An arginine on a strand of the target, a SnoaL-like domain-containing protein from Actinomycetes, offers a binder a charge to pair with, a long side chain to lean on and a backbone to hydrogen-bond to. We follow a nanobody built against this arginine and the helical surface nearby. All structures and effects on binding here come from computed models of the complex, not from measurement.

Target: MPDATAAAVHEHVRAFNARDLDALMRGFTEDAVWITGTTTVRGHAALTELFAGAMAELLPTLTVQSLLAGTDRAACQLVETLTVAGEQRICSIAGFYELRDGRIASAKIYREGSADV

Starting nanobody: DVQLVESGGGLVQPGGSLRLSCAASGFTGVTLSMGWFRQAPGKEREFIGSILSRSGDTFYAVSEKGRFTISRDNSKNTLYLQMNSLRPEDTAVYYCAALLFEGDEYRHYWGQGTLVTVSS

Computed backbone of the complex, before any changes:
Amino acid sequence: MPDATAAAVHEHVRAFNARDLDALMRGFTEDAVWITGTTTVRGHAALTELFAGAMAELLPTLTVQSLLAGTDRAACQLVETLTVAGEQRICSIAGFYELRDGRIASAKIYREGSADV
Amino acid sequence: DVQLVESGGGLVQPGGSLRLSCAASGFTGVTLSMGWFRQAPGKEREFIGSILSRSGDTFYAVSEKGRFTISRDNSKNTLYLQMNSLRPEDTAVYYCAALLFEGDEYRHYWGQGTLVTVSS
């Protein structure tokens, strides 16, 4: 259902911004795969490590710019604000999500680097 | 360059113990975590566990909890994997891994691996 798929992506962003790791991980299937650049992260334990590390070290905040949702797939444009070595960074992200049973089963994340032009 | 060098692999009997070491150097950007993976013959590489850079908190794959312990020595920039109650199904190449954020991207770096063989 497109509404349920969009809600799952929005809930992912909400939990991430709230630093609510338990809520964030409930949004993933047990075998979920997260691909970002050349890095592939598989399963709840490794995903928890990825998100816990990012939250602790980079202080990230995501803002959804645009979201297209189908029955069990979504494409999302996001802006991410980070703190890297004490300096704020802004990064544009395109995320492509596949859902299974209302949870994210895979995500492919493209990061553009700087949001400025 | 980021370098990860594992050591301590070898032949061990079932029920035995082994400690693996990973010497790390050349990190750039922000280090998020370090951890251990393994790959048994004919299988995909699997996550064992990791330790977060700032907090030192550890995470383990559920199947390995209780037998394996990850620790580090920050003064030597060295990661350890203590493996106890080893079984033949633990036979694999064990890889040290580091997760860094550099160049606005997450990057895994891998060692060349150390072979652990558990057999009677």

Residues are numbered sequentially along each chain, not by an antibody scheme. The arginine is R111, and the nanobody's CDR3 meets it with F101, D104 and E105, while Y106 lies against target T36, L50, A54 and L58. CDR1 and CDR2 cover the target's helical stretch from T48 to L58. Each variant is made from the best design so far and compared with it.

The first variant pairs L52->G in CDR2 with L99->N in CDR3 and is predicted to bind worse. Glycine gives up the contact with target A52, and N99 trades packing against target L50 for a hydrogen bond to E49. The new bond apparently does not repay the lost nonpolar contact, though the two mutations cannot be judged separately.

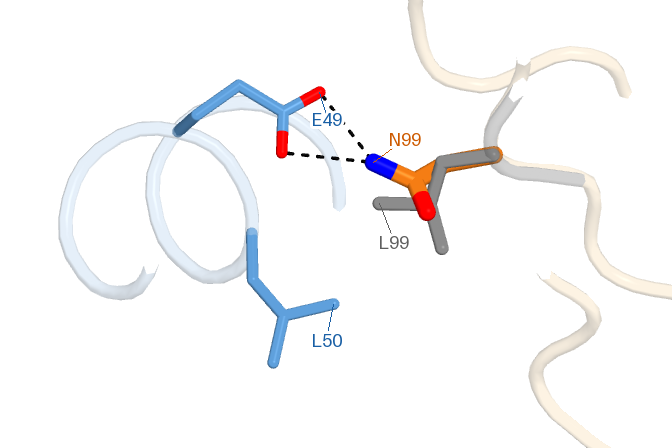
L99->N beside target E49 and L50, with the old side chain in gray, the new one in orange and target residues in blue. Throughout, dashed lines are the polar contacts of just the one model drawn; the description keeps to bonds found in a majority of the models.

Y106->F, in CDR3, is predicted to be neutral. Phenylalanine rests on the same target residues, T36, L50, A54 and L58, and keeps the backbone hydrogen bond to T39. The tyrosine hydroxyl seems to add little, but with nothing gained, Y106 stays.

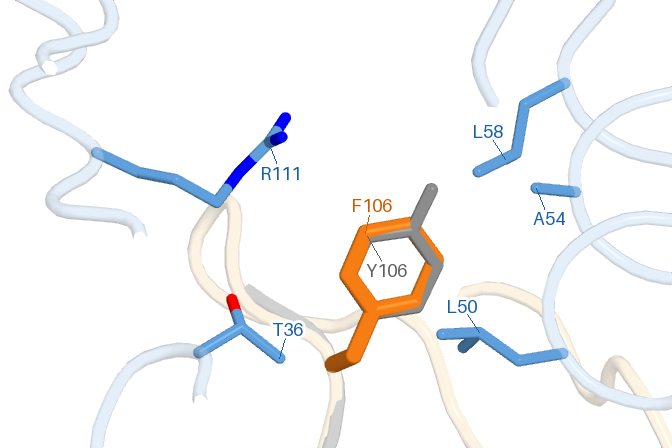
Y106->F among target T36, L50, A54, L58 and R111.

T31->N, in CDR1, leaves predicted binding about the same. Both small polar side chains only graze target E57, so there is probably little at stake in exchanging them. The starting design remains the best so far.

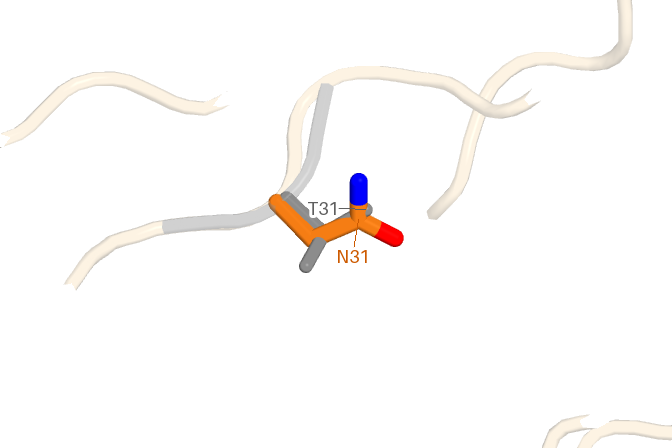
T31->N, with no target residue near enough to be drawn.

S33->G, also in CDR1, is predicted to strengthen binding. Serine presses against target E49 and hydrogen-bonds to it, whereas glycine hardly reaches it, so the contacts alone do not explain the gain. One possibility is that the glutamate is crowded here, and that room for it is worth more than the bond. G33 is carried forward.

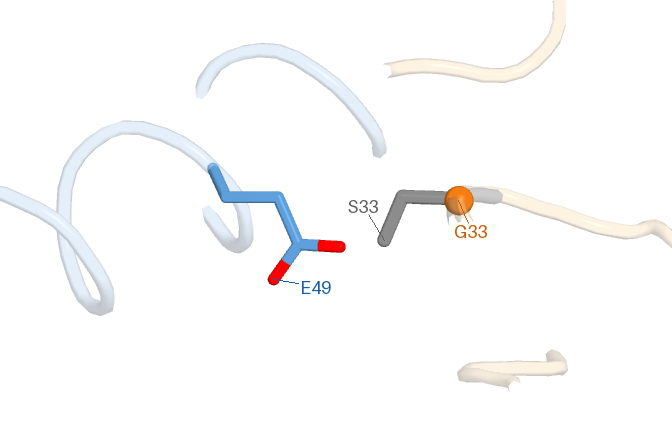
S33->G next to target E49.

With Y106->N and H108->V together in CDR3, the nanobody is far less likely to bind, by the model. Beforehand, Y106 lies against target T36, L50, A54, L58 and now R111, and H108 rests on target T39. The variant cannot be placed reliably on the target, so its contacts are unknown. A small amide is plausibly a poor substitute for a ring on this largely nonpolar patch, but the valine may share the blame.

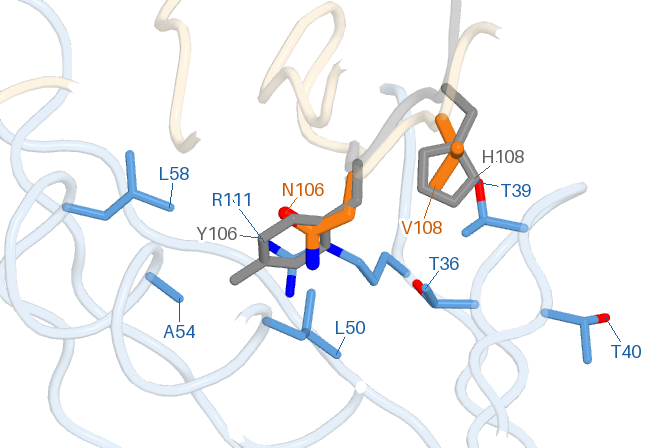
Y106->N and H108->V, with target residues including T36, T39, L50, L58 and R111.

The CDR1 pair T31->L and L32->Q is expected to make a much weaker binder. In the best design so far, T31 only brushes target E57, while L32 sits on target G53. Again the model finds no trustworthy arrangement of the complex. A glycine in a helix leaves a shallow surface that leucine can cover, and polar glutamine may suit it badly, although neither mutation is tested alone.

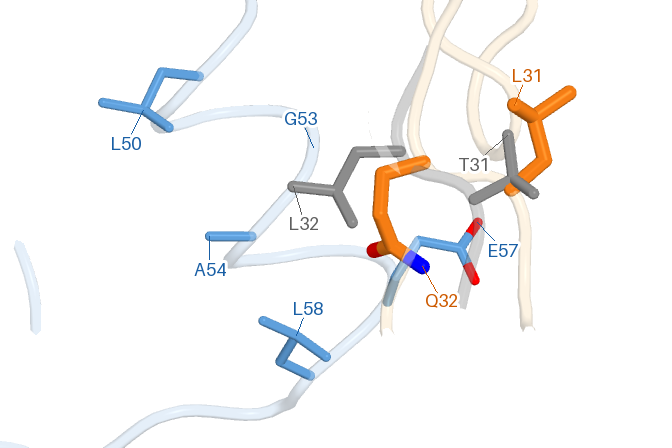
T31->L and L32->Q, laid onto the earlier design's pose, near target L50, G53, A54, E57 and L58.

D104->N, in CDR3, is predicted to be beneficial. Aspartate forms a salt bridge with target R89. Asparagine loses it, but touches target C91 and keeps the backbone hydrogen bond to R111, while the nanobody's G103 gains a backbone hydrogen bond to target R89. A charged group pays heavily to shed its water, so the salt bridge may have been worth less than it looked. N104 joins G33 in the best design so far.

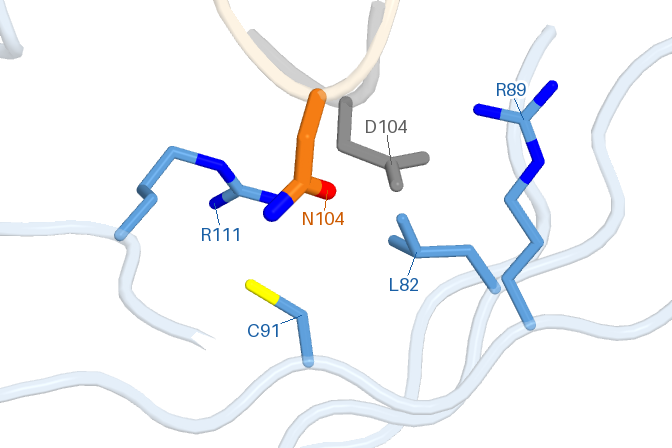
D104->N with target L82, R89, C91 and R111.

Y106->F, tried on this new background, makes no appreciable difference to predicted binding. Either ring contacts target T36, L50, A54, L58 and R111, with the backbone bonded to T39. This supports the inference that the hydroxyl is dispensable. Tyrosine is retained.

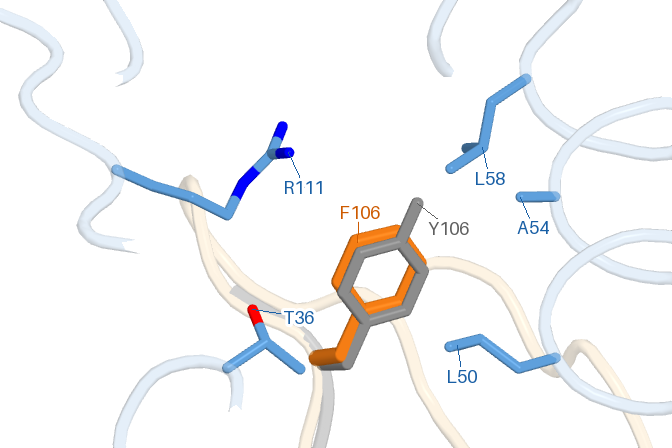
Y106->F against target T36, L50, A54, L58 and R111.

Combining V30->F in CDR1 with F101->I in CDR3 is predicted to weaken binding greatly. F30 keeps valine's contacts with target E57 and L58 and extends to V84 and A85. I101 still meets target L58 and V84 but no longer reaches L82 or R111, and the nanobody's E105 loses its hydrogen bond to target T36. The ring at 101 may be hard to replace, or a ring at 30 may disturb CDR3; this variant cannot tell us which.

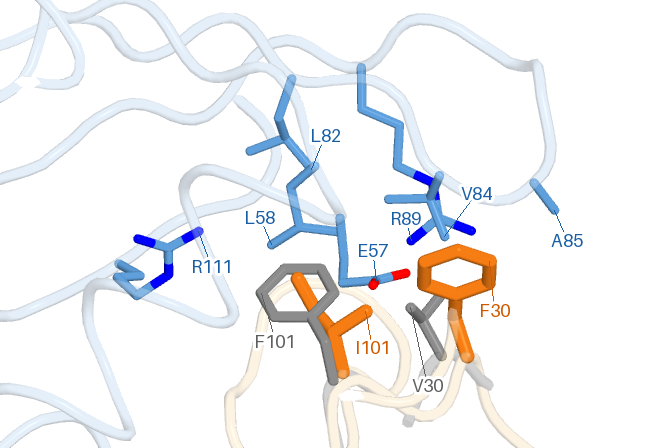
V30->F and F101->I, with target residues including E57, L58, L82, V84, A85 and R111.

The Y106->L variant is predicted to bind far worse. Leucine holds on to target T36 and L50 and to the backbone bond with T39, but falls short of A54, L58 and R111. Next door, the nanobody's E105 loses its hydrogen bond to target T36. Set beside the neutral phenylalanine, this single mutation suggests that being hydrophobic is not enough, and that the position needs the reach and flat face of an aromatic ring.

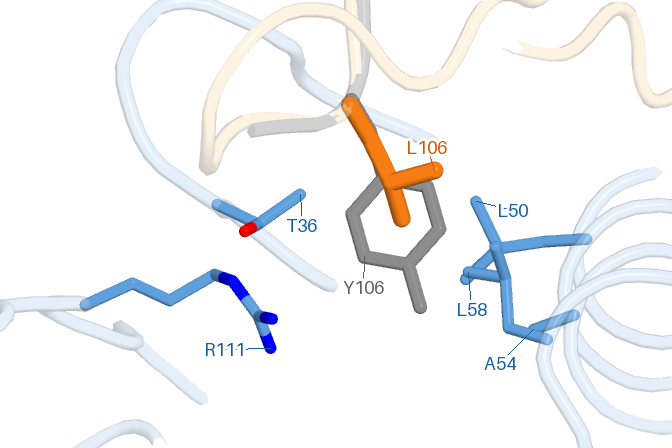
Y106->L amid target T36, L50, A54, L58 and R111.

R107->S, in CDR3, is predicted to be deleterious. Arginine makes only glancing contact with target T38 and T39, and serine only with T39; farther off, the nanobody's F59 loses touch with target A52. These small changes do not readily account for the result. The arginine might support the loop's shape or contribute through its charge, and it is kept.

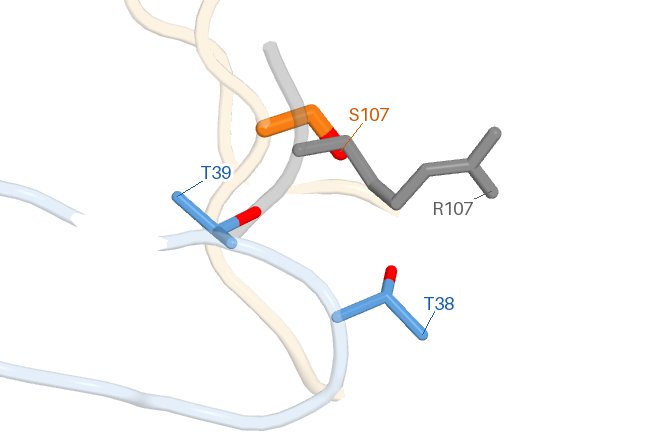
R107->S near target T38 and T39.

G33->N, in CDR1, is expected to give a weaker binder. Asparagine packs against target E49 and hydrogen-bonds to it, much as the original serine does, and the nanobody's L52 loses its own contact with that glutamate. Both side chains that bond to E49 from this position fare worse than glycine, which fits the idea that space matters more here.

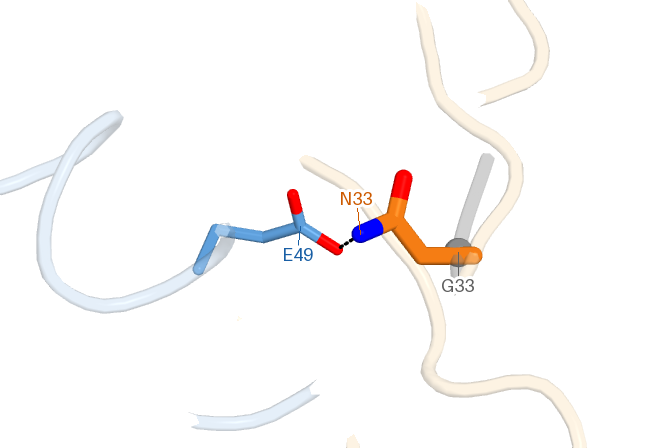
G33->N beside target E49.

G103->A, in CDR3, is predicted to bind about equally well. Glycine's backbone hydrogen bond to target R89 disappears and alanine makes no lasting contact, while the nanobody's F59 picks up a contact with target E49. The bond is therefore probably minor, or its loss is offset. G103 stays.

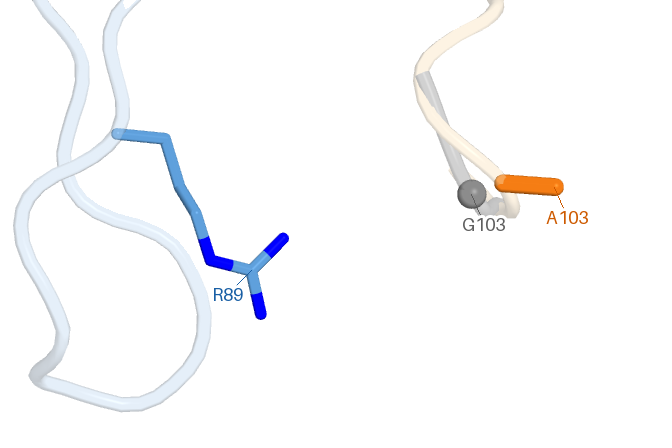
G103->A with target R89.

V30->T in CDR1 and L99->N in CDR3 together make the design less likely to bind, by the model. T30 keeps target L58 but loses E57, and N99 once more exchanges packing on target L50 for a hydrogen bond to E49. Both variants containing N99 do worse, hinting that a nonpolar side chain belongs here, though each carries a second mutation.

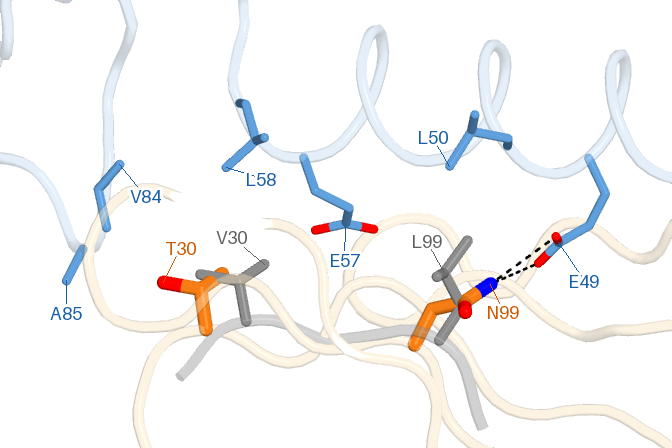
V30->T and L99->N, with target residues including E49, L50, E57 and L58.

M34->T in CDR1 with N104->F in CDR3 is predicted to bind better. Residue 34 scarcely meets target E49 in either form. F104 preserves the contact with target C91 and the backbone bond to R111 and adds packing against R89 and G113, although the nanobody's F101 slips off target R111. An aromatic ring can lie along an arginine side chain, which makes F104 a plausible contributor, but its effect is not separated from that of T34. Both are carried forward.

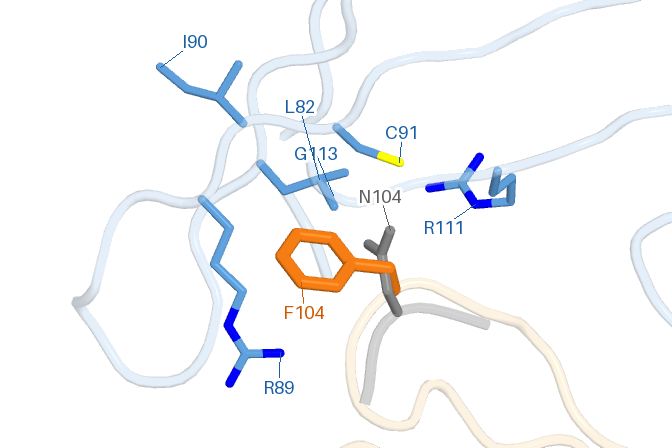
N104->F among target L82, R89, I90, C91, R111 and G113.

The CDR3 pair E105->D and Y106->L is predicted to weaken binding sharply. E105 forms a salt bridge with target R111 and hydrogen bonds to T36 and the backbone of G37. Aspartate has the same charge but is one carbon shorter, and it holds no stable contact at all. L106 again misses target A54, L58 and R111. Reach seems to be lacking at both positions, but since leucine alone is already very costly, the aspartate's share is uncertain.

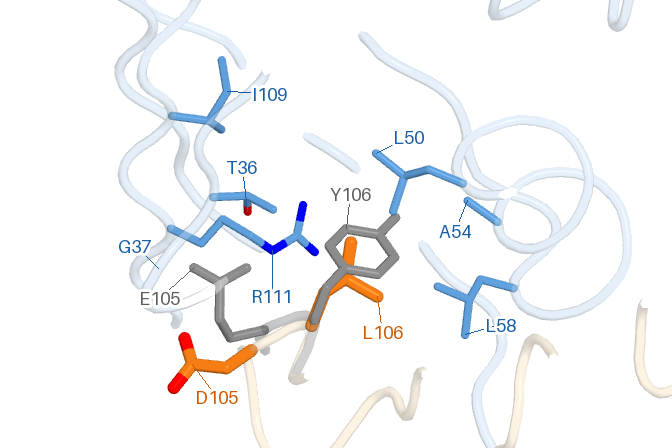
E105->D and Y106->L, with target residues including T36, G37, L50, A54, L58 and R111.

The best design overall carries S33->G, M34->T and D104->F, the last reached by way of asparagine. It is predicted to bind far better than the starting nanobody, and its interface is modelled with confidence.

Final nanobody: DVQLVESGGGLVQPGGSLRLSCAASGFTGVTLGTGWFRQAPGKEREFIGSILSRSGDTFYAVSEKGRFTISRDNSKNTLYLQMNSLRPEDTAVYYCAALLFEGFEYRHYWGQGTLVTVSS

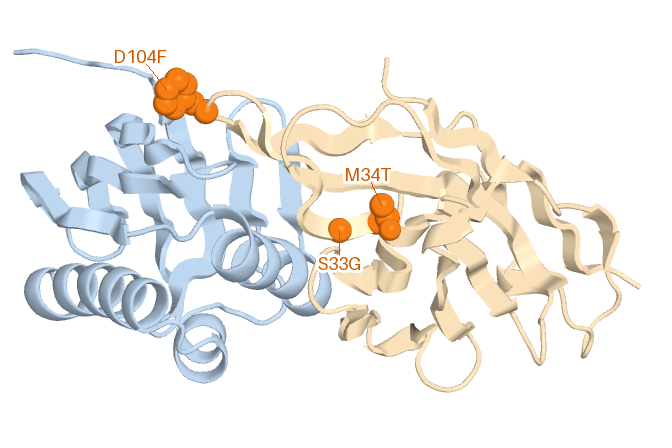
The whole final complex, with the target in pale blue, the nanobody in pale orange and the side chains that differ from the start as orange spheres.

The predictions favor a binder anchored by CDR3. The clearest preference is an aromatic ring at 106, tyrosine or phenylalanine, spanning target T36, L50, A54, L58 and R111. Evidence from paired mutations also favors a glutamate at 105 long enough to reach target R111, phenylalanine at 101 against target L58, L82 and V84, and leucine at 99 on target L50. At 104, an uncharged residue is preferred to aspartate, with phenylalanine doing best in the company of T34. Arginine is preferred to serine at 107, despite its slight contact.

Along the target's helix, the models favor glycine at nanobody position 33 and, less certainly, the nonpolar V30, L32 and L52. They argue against shrinking the CDR3 rings and against giving up space or nonpolar packing for an extra hydrogen bond to target E49 from position 33 or 99.